The target is a rhodanese-like domain-containing protein from the Bacteroidota/Chlorobiota group.

Target sequence: MKIDNIDPHRFKALLETGEYELIDVRTKQEYDKARLDDCLLIDAYDSEFQENINKLDKEKKFLIYCRSGSRSMMTLQLMQMCGFKEAYDLKGGILSWSRQGFEVKK

Starting binder sequence: MPKPKSKEEAVDYIIRDYASNLITLLMMFEIFLKEAIANLDEGDPTLPTPKEVIEIYKSNLKKSREVFIRRLKEALQ

Predicted starting complex, target first:
Amino acid sequence: MKIDNIDPHRFKALLETGEYELIDVRTKQEYDKARLDDCLLIDAYDSEFQENINKLDKEKKFLIYCRSGSRSMMTLQLMQMCGFKEAYDLKGGILSWSRQGFEVKK
Amino acid sequence: MPKPKSKEEAVDYIIRDYASNLITLLMMFEIFLKEAIANLDEGDPTLPTPKEVIEIYKSNLKKSREVFIRRLKEALQ
């Protein structure tokens, strides 16, 4: 199984491998204020959100996150329906990441 | 997406894409609305209010419908 909702420690470990494309599905305002790293921003509020997700290379590996985990979990479900091979989202979002004391980029 | 071979195939694709887009907008609207309601106590200024979420949803529906109609007109020419 290659689609899963994972805790911050596991998410961080995968991110550090350099094998995954990181995607922030929050708003631009949220992204500009603080983020896990510079990455692709695909705003879940965007009316073209599904089209923007579907344009991604489905053979790549993805790490998806949002503020609290709800937007990214829906994104995983969409990616699973669209035939993506491997994707994980950050359980509890950037809020949980920050609570663990992990660094964020400003 | 492969190029459609006929106007009928193009129209079929456009309608199915629109239907899928509407489902996605509604599912995401539920998430955003619940987040906005939960935020009424926290007051995080980076999140929209429930009223703003409703207005964003209305705006996105309007934009999606406009794109849909434009694509249909183009495919039928």
């Amino acid at each position: 199984m290659k689609i899963d909702n994972i805790d911050p420690h596991r998410f961080k470990a995968l991110l550090e491998t350099g094998e995954y494309e990181l995607i922030d599905v929050r708003t631009k305002q949220e992204y500009d204020k603080a983020r896990l790293d510079d990455c692709l921003l695909i705003d879940a509020y965007d009316s073209e959100f599904q089209e923007n997700i579907n344009k991604l290379d489905k053979e790549k590996k993805f790490l998806i996150y949002c503020r609290s985990g709800s937007r990214s979990m829906m994104t995983l479900q969409l990616m699973q329906m669209c035939g993506f091979k491997e994707a994980y989202d950050l359980k509890g979002g950037i809020l949980s990441w920050s609570r663990q004391g992990f660094e964020v980029k400003k | 997406m492969p190029k459609p071979k006929s106007k009928e195939e193009a129209v079929d694709y456009i309608i199915r894409d629109y239907a899928s887009n509407l489902i996605t907008l509604l599912m995401m609207f539920e998430i955003f609305l619940k987040e906005a309601i939960a935020n009424l106590d926290e007051g995080d200024p980076t999140l929209p209010t429930p009223k703003e979420v409703i207005e964003i949803y209305k705006s996105n529906l309007k934009k999606s419908r406009e794109v849909f109609i434009r694509r249909l007109k183009e495919a039928l020419q």

All structures and binding outcomes here were computed, and none was measured.

The first variant, V53F+N60Q, changed the binder's second helix. V53 grazed target Y45, while N60 hydrogen-bonded to the Y45 backbone and lay against target S47. Predicted binding was weaker than for the starting design, which remained the baseline. No reliable bound structure emerged, but both replacements were larger and may have crowded this target loop.

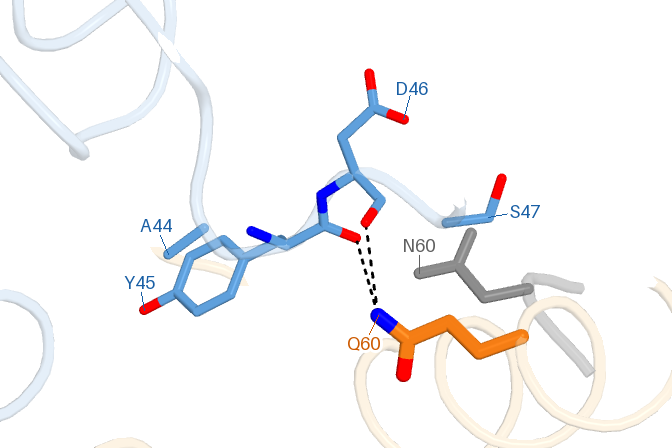
N60Q beside target Y45 and S47, with the old side chain gray, the new one orange and target residues blue. Only one of the repeated predictions is pictured each time, with dashes for its possible hydrogen bonds; the text goes by what most predictions agree on, which may be fewer bonds.

E35L+D44E altered two acids. E35, in the first helix, hydrogen-bonded to target S68 and formed a salt bridge with target R71; D44, in the loop, paired with target R67. The result was a predicted loss, with the binder's placement uncertain. D44E kept its charge, whereas leucine could make neither polar contact of E35, a plausible cost.

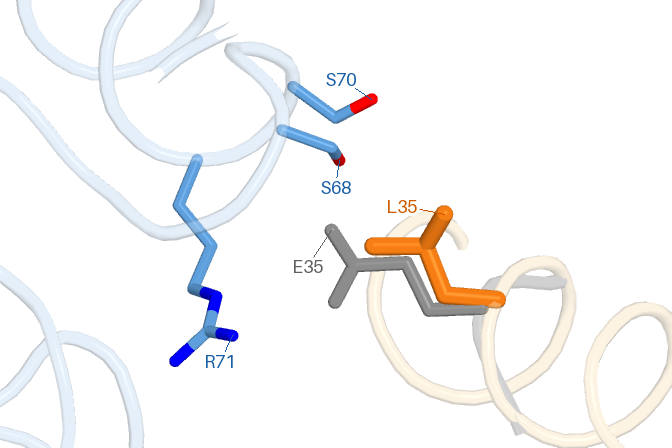
E35L, overlaid on the baseline pose, near target S68 and R71.

T24W+E35L combined the same leucine with a mutation at first-helix T24, which hydrogen-bonded to target Q50 and touched M74. Binding was predicted to weaken, and no dependable complex was obtained. Tryptophan may have been too bulky, although losing the acid at 35 could have been enough.

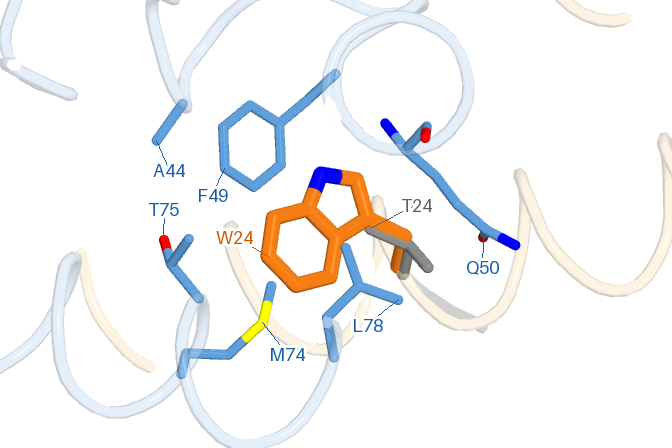
T24W, overlaid on the baseline pose, near target Q50 and M74.

N21G+T24L replaced N21, a hydrogen-bond partner of the target S47 backbone, along with T24 and its bond to Q50. Predicted binding was essentially unchanged, so the baseline stayed. G21 made no lasting contact and L24 rested against Q50. Binder S20 also lost its bond to Q50, and M28 its contact with target R71. The hydrogen bonds at 21 and 24 therefore seemed dispensable.

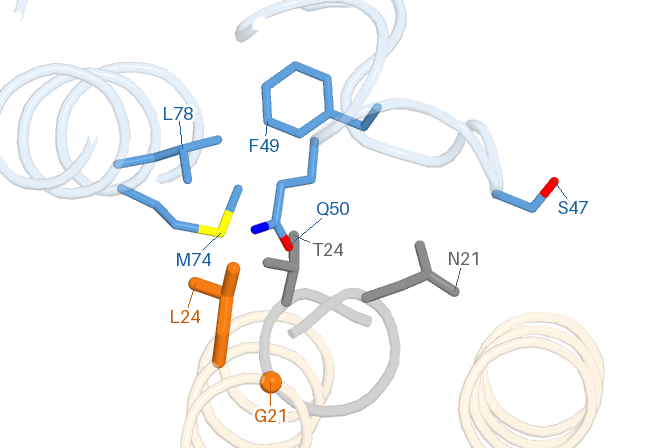
T24L and N21G near target S47, Q50 and M74.

M28E+I31V changed the middle of the first helix, where M28 nestled among target A44, F49, R71 and M74, and I31 leaned on target S70. This brought a predicted loss and left the binding mode unresolved. Burying a carboxylate in a largely nonpolar site was probably costly, though the shorter valine may have contributed.

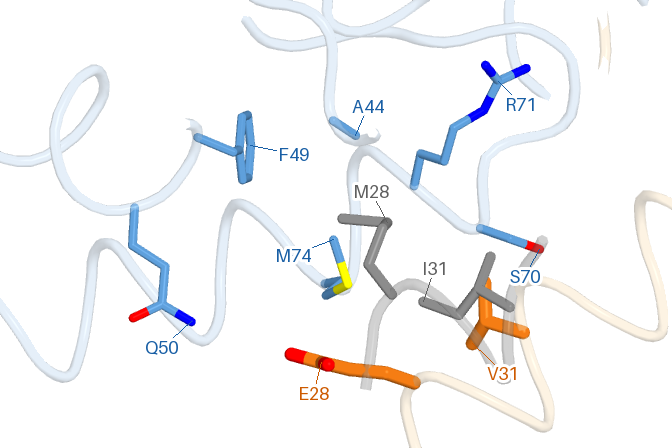
M28E and I31V near target A44, F49, S70 and M74.

E35K+V53A reversed the charge that paired with target R71 and trimmed the valine that brushed target Y45. Predicted binding was weaker, with no trustworthy placement. A lysine facing the target's arginines would be expected to repel them.

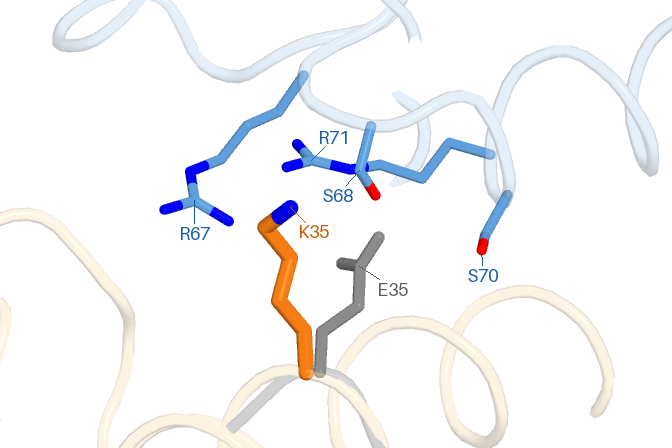
E35K, overlaid on the baseline pose, near target R67 and R71.

K63F+R71H removed two basic residues from the second helix. K63 had only glancing contact with target S47, and the binder's R71 formed a salt bridge with target E51. The variant was a predicted loss, and its docking was uncertain. Less positive charge beside an acidic stretch of the target was a possible cause.

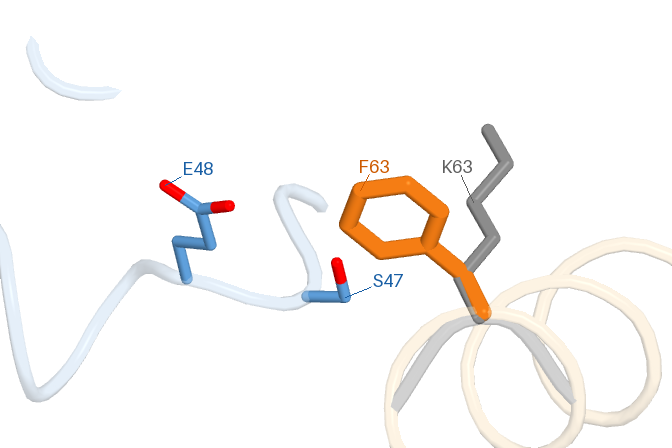
K63F, overlaid on the baseline pose, near target S47 and E48.

T24I+F32R replaced the threonine that touched target Q50 and M74 and a first-helix phenylalanine lying against target Y45 and R71. Predicted binding was stronger, and this variant became the baseline. The binder shifted, bringing I24 against target M81. R32 touched Y45 and M74 and hydrogen-bonded to the backbone at A44 and D46.

Binder N21 gained a bond to Q50, E35 a bond to Y45, and M27 a contact with Q77, while S20 lost Q50 and M28 lost A44 and R71. Arginine can combine nonpolar packing with hydrogen bonds to backbone carbonyls, which may have helped, but neither mutation was tested alone.

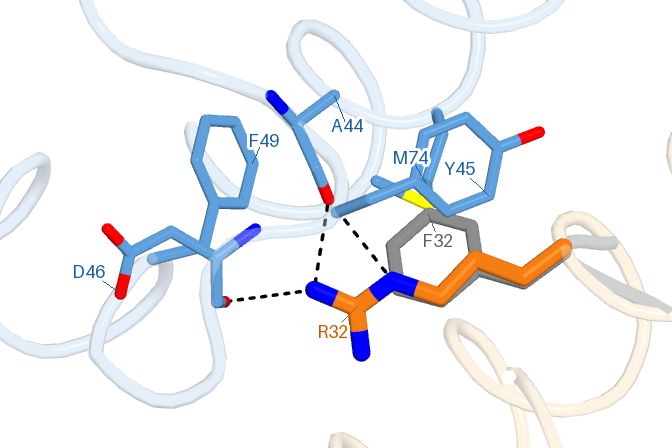
F32R near target A44, Y45 and D46, with the old binder overlaid on the new pose.

N21Y+M27S changed the asparagine now bonded to target Q50 and the first-helix methionine resting on target Q77 and L78. A predicted loss followed, without a credible bound structure. Serine probably gave up useful packing, and tyrosine may have fitted poorly at 21.

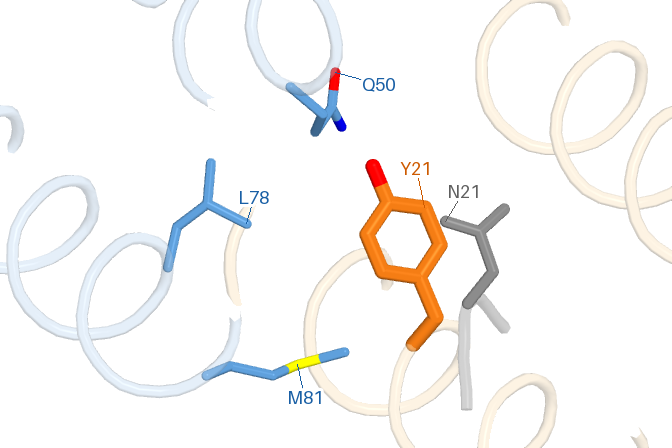
N21Y near target Q50, L78 and M81.

In I31Q+E35D, the original isoleucine touched target M74, and the glutamate hydrogen-bonded to target Y45 and paired with R71. Predicted binding held about level, and the baseline was kept. Q31 retained M74 and added a hydrogen bond to S70. D35 bonded to Y45 and S70 but lacked the salt bridge, so the new hydrogen bonds may have offset its absence.

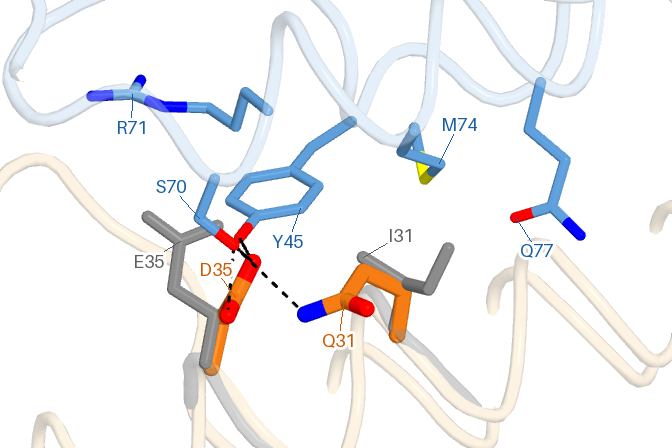
E35D and I31Q near target Y45, S70, R71 and M74.

I24E+L47I+I56V altered three nonpolar residues. I24 contacted target M81, loop residue L47 skimmed target T27, E30, Y45 and R71, and second-helix I56 lay against target Y45 and S47. The predicted loss was large, and the binder could not be placed reliably. A charge beside M81 was the most drastic change, though the two conservative mutations could also have mattered.

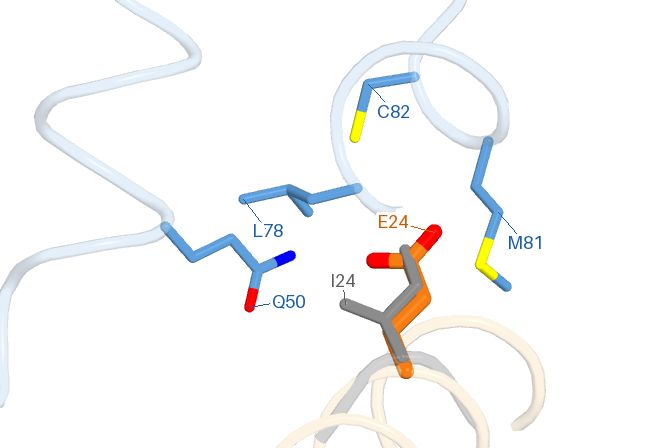
I24E, overlaid on the baseline pose, near target L78 and M81.

I31T+R32Y replaced the isoleucine against target M74 and the arginine bonded to the target backbone at A44 and D46. Predicted binding weakened, leaving no convincing complex. Tyrosine could hardly reproduce arginine's several hydrogen bonds, and threonine offered less packing surface.

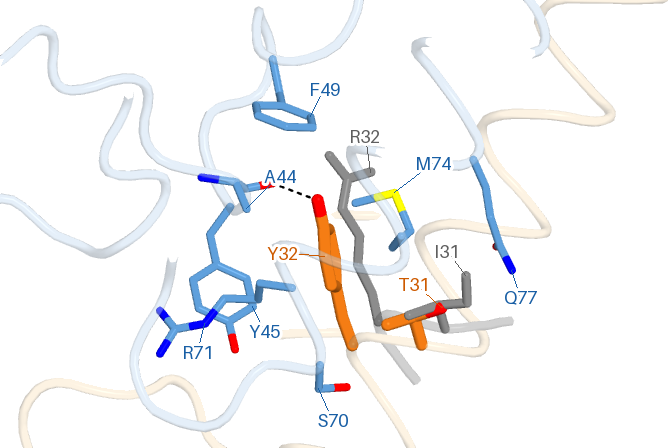
R32Y and I31T near target A44, Y45 and M74.

I56M+N60H+K63I reworked one face of the second helix. I56 touched target Y45 and S47, N60 bonded to the S47 backbone, and K63 now paired with target E48. Predicted binding was much weaker, with no well-defined binding mode. The salt bridge was no longer possible, and the other replacements may have disturbed the fit along the target loop.

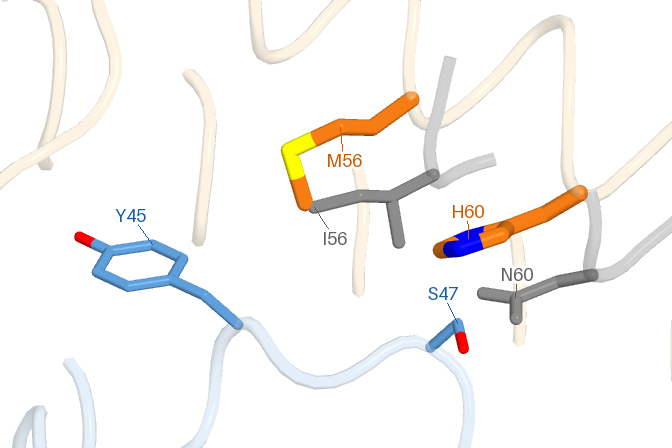
I56M and N60H near target Y45 and S47.

E35K+P48E changed the glutamate engaging target Y45 and R71, together with a loop proline that also touched Y45. A large predicted loss resulted, and the docking was unresolved. Repulsion between K35 and the target's arginines was again plausible, perhaps compounded by the new acid in the loop.

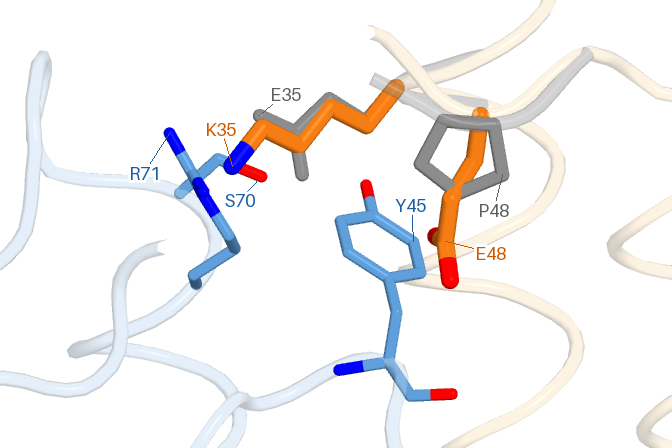
E35K and P48E, overlaid on the baseline pose, near target Y45 and R71.

M28Q+R32K+I56V replaced the methionine against target M74, the backbone-binding arginine, and the isoleucine beside target Y45 and S47. Predicted binding fell sharply, and no reliable structure was found. Lysine kept the charge but lacked arginine's broad hydrogen-bonding group, while the other mutations probably reduced nonpolar packing.

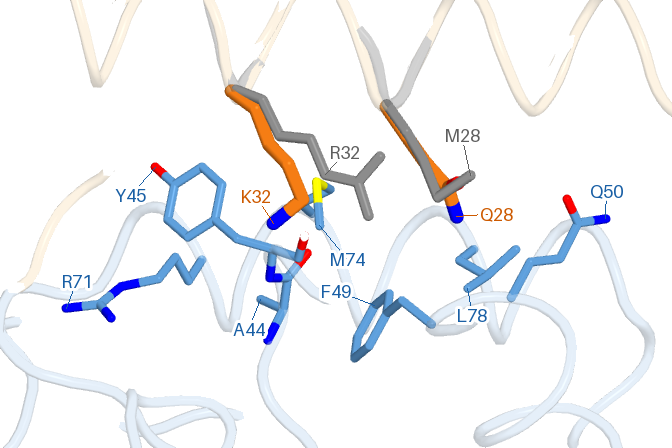
R32K and M28Q, overlaid on the baseline pose, near target A44, Y45 and M74.

L25Q+P48A+V67K changed first-helix L25, which grazed target Q50, P48, which lay on target Y45, and second-helix V67, which had no consistent target contact. This gave a large predicted gain and became the baseline. Binder K67 formed salt bridges with target E48 and E51, Q25 rested on S47, and A48 made no lasting contact.

The binder shifted again. Its D17 and S20 bonded to Q50 and M28 regained A44, while the contacts of N21 with Q50, I24 with M81 and M27 with Q77 disappeared. Placing a positive charge beside two acids was an appealing explanation, but the three mutations were not separated.

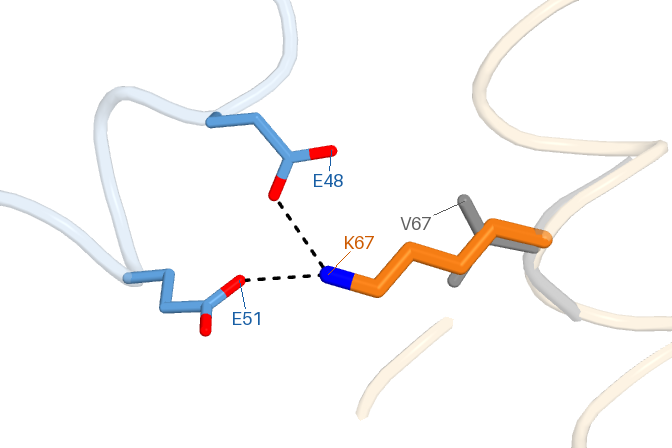
V67K near target E48 and E51, with the old binder overlaid on the new pose.

N21S+I31H+L47K altered N21, now only brushing target S47 and Q50, I31, against target S70 and R71, and L47, against target E30 and R67. Predicted binding was far weaker. S21 remained peripheral, H31 touched Y45, S70 and R71, and K47 sat close to the like-charged R67. Binder D17 gained a backbone hydrogen bond to Q50. E35 no longer sat near the like-charged E30, but lost its bond to Y45 and its salt bridge with R71. Repulsion at 47 and the disruption of E35 probably both contributed.

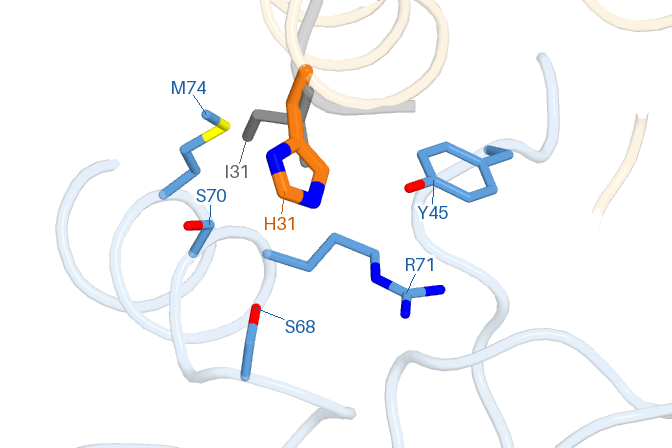
I31H near target Y45, S70 and R71.

The best design overall carried T24I+L25Q+F32R+P48A+V67K. It had a confidently modelled interface and much stronger predicted binding than the start.

Final binder sequence: MPKPKSKEEAVDYIIRDYASNLIIQLMMFEIRLKEAIANLDEGDPTLATPKEVIEIYKSNLKKSREKFIRRLKEALQ

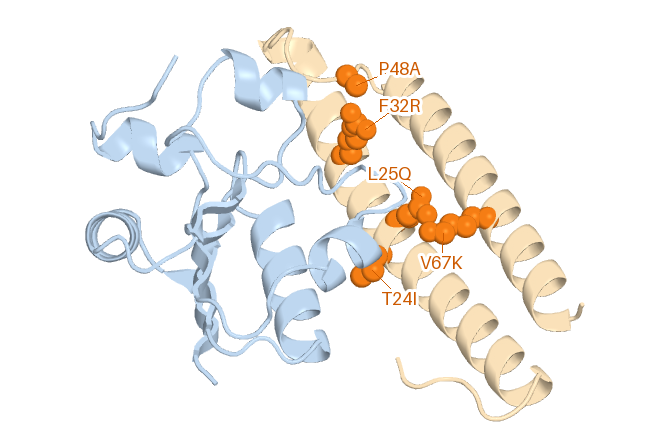
The final complex, with the target pale blue, the binder pale orange and the mutated side chains as orange spheres.

Because mutations always came in groups, the preferences at individual positions were inferences. The predictions favored a nonpolar center, with binder M28 among target A44, Y45, F49, R71 and M74, flanked by M27 and I31. They favored arginine at binder position 32, against target Y45, although its backbone hydrogen bonds did not persist in the final model. Position 24 accepted leucine or isoleucine, and position 31 accepted glutamine when paired with D35.

Around this center, the predictions favored complementary charge: binder acids at 35 and 42 facing the target's R67 and R71, and a binder lysine at 67 facing target E48 and E51. Small polar side chains supplied hydrogen bonds, from binder D17 and S20 to target Q50 and from N60 to the target Y45 backbone, while loop residues T46 and L47 covered target E30. The predictions argued against lysine at binder positions 35 or 47, leucine at 35, acids at 24 or 28, and stripping positive charge from the second helix.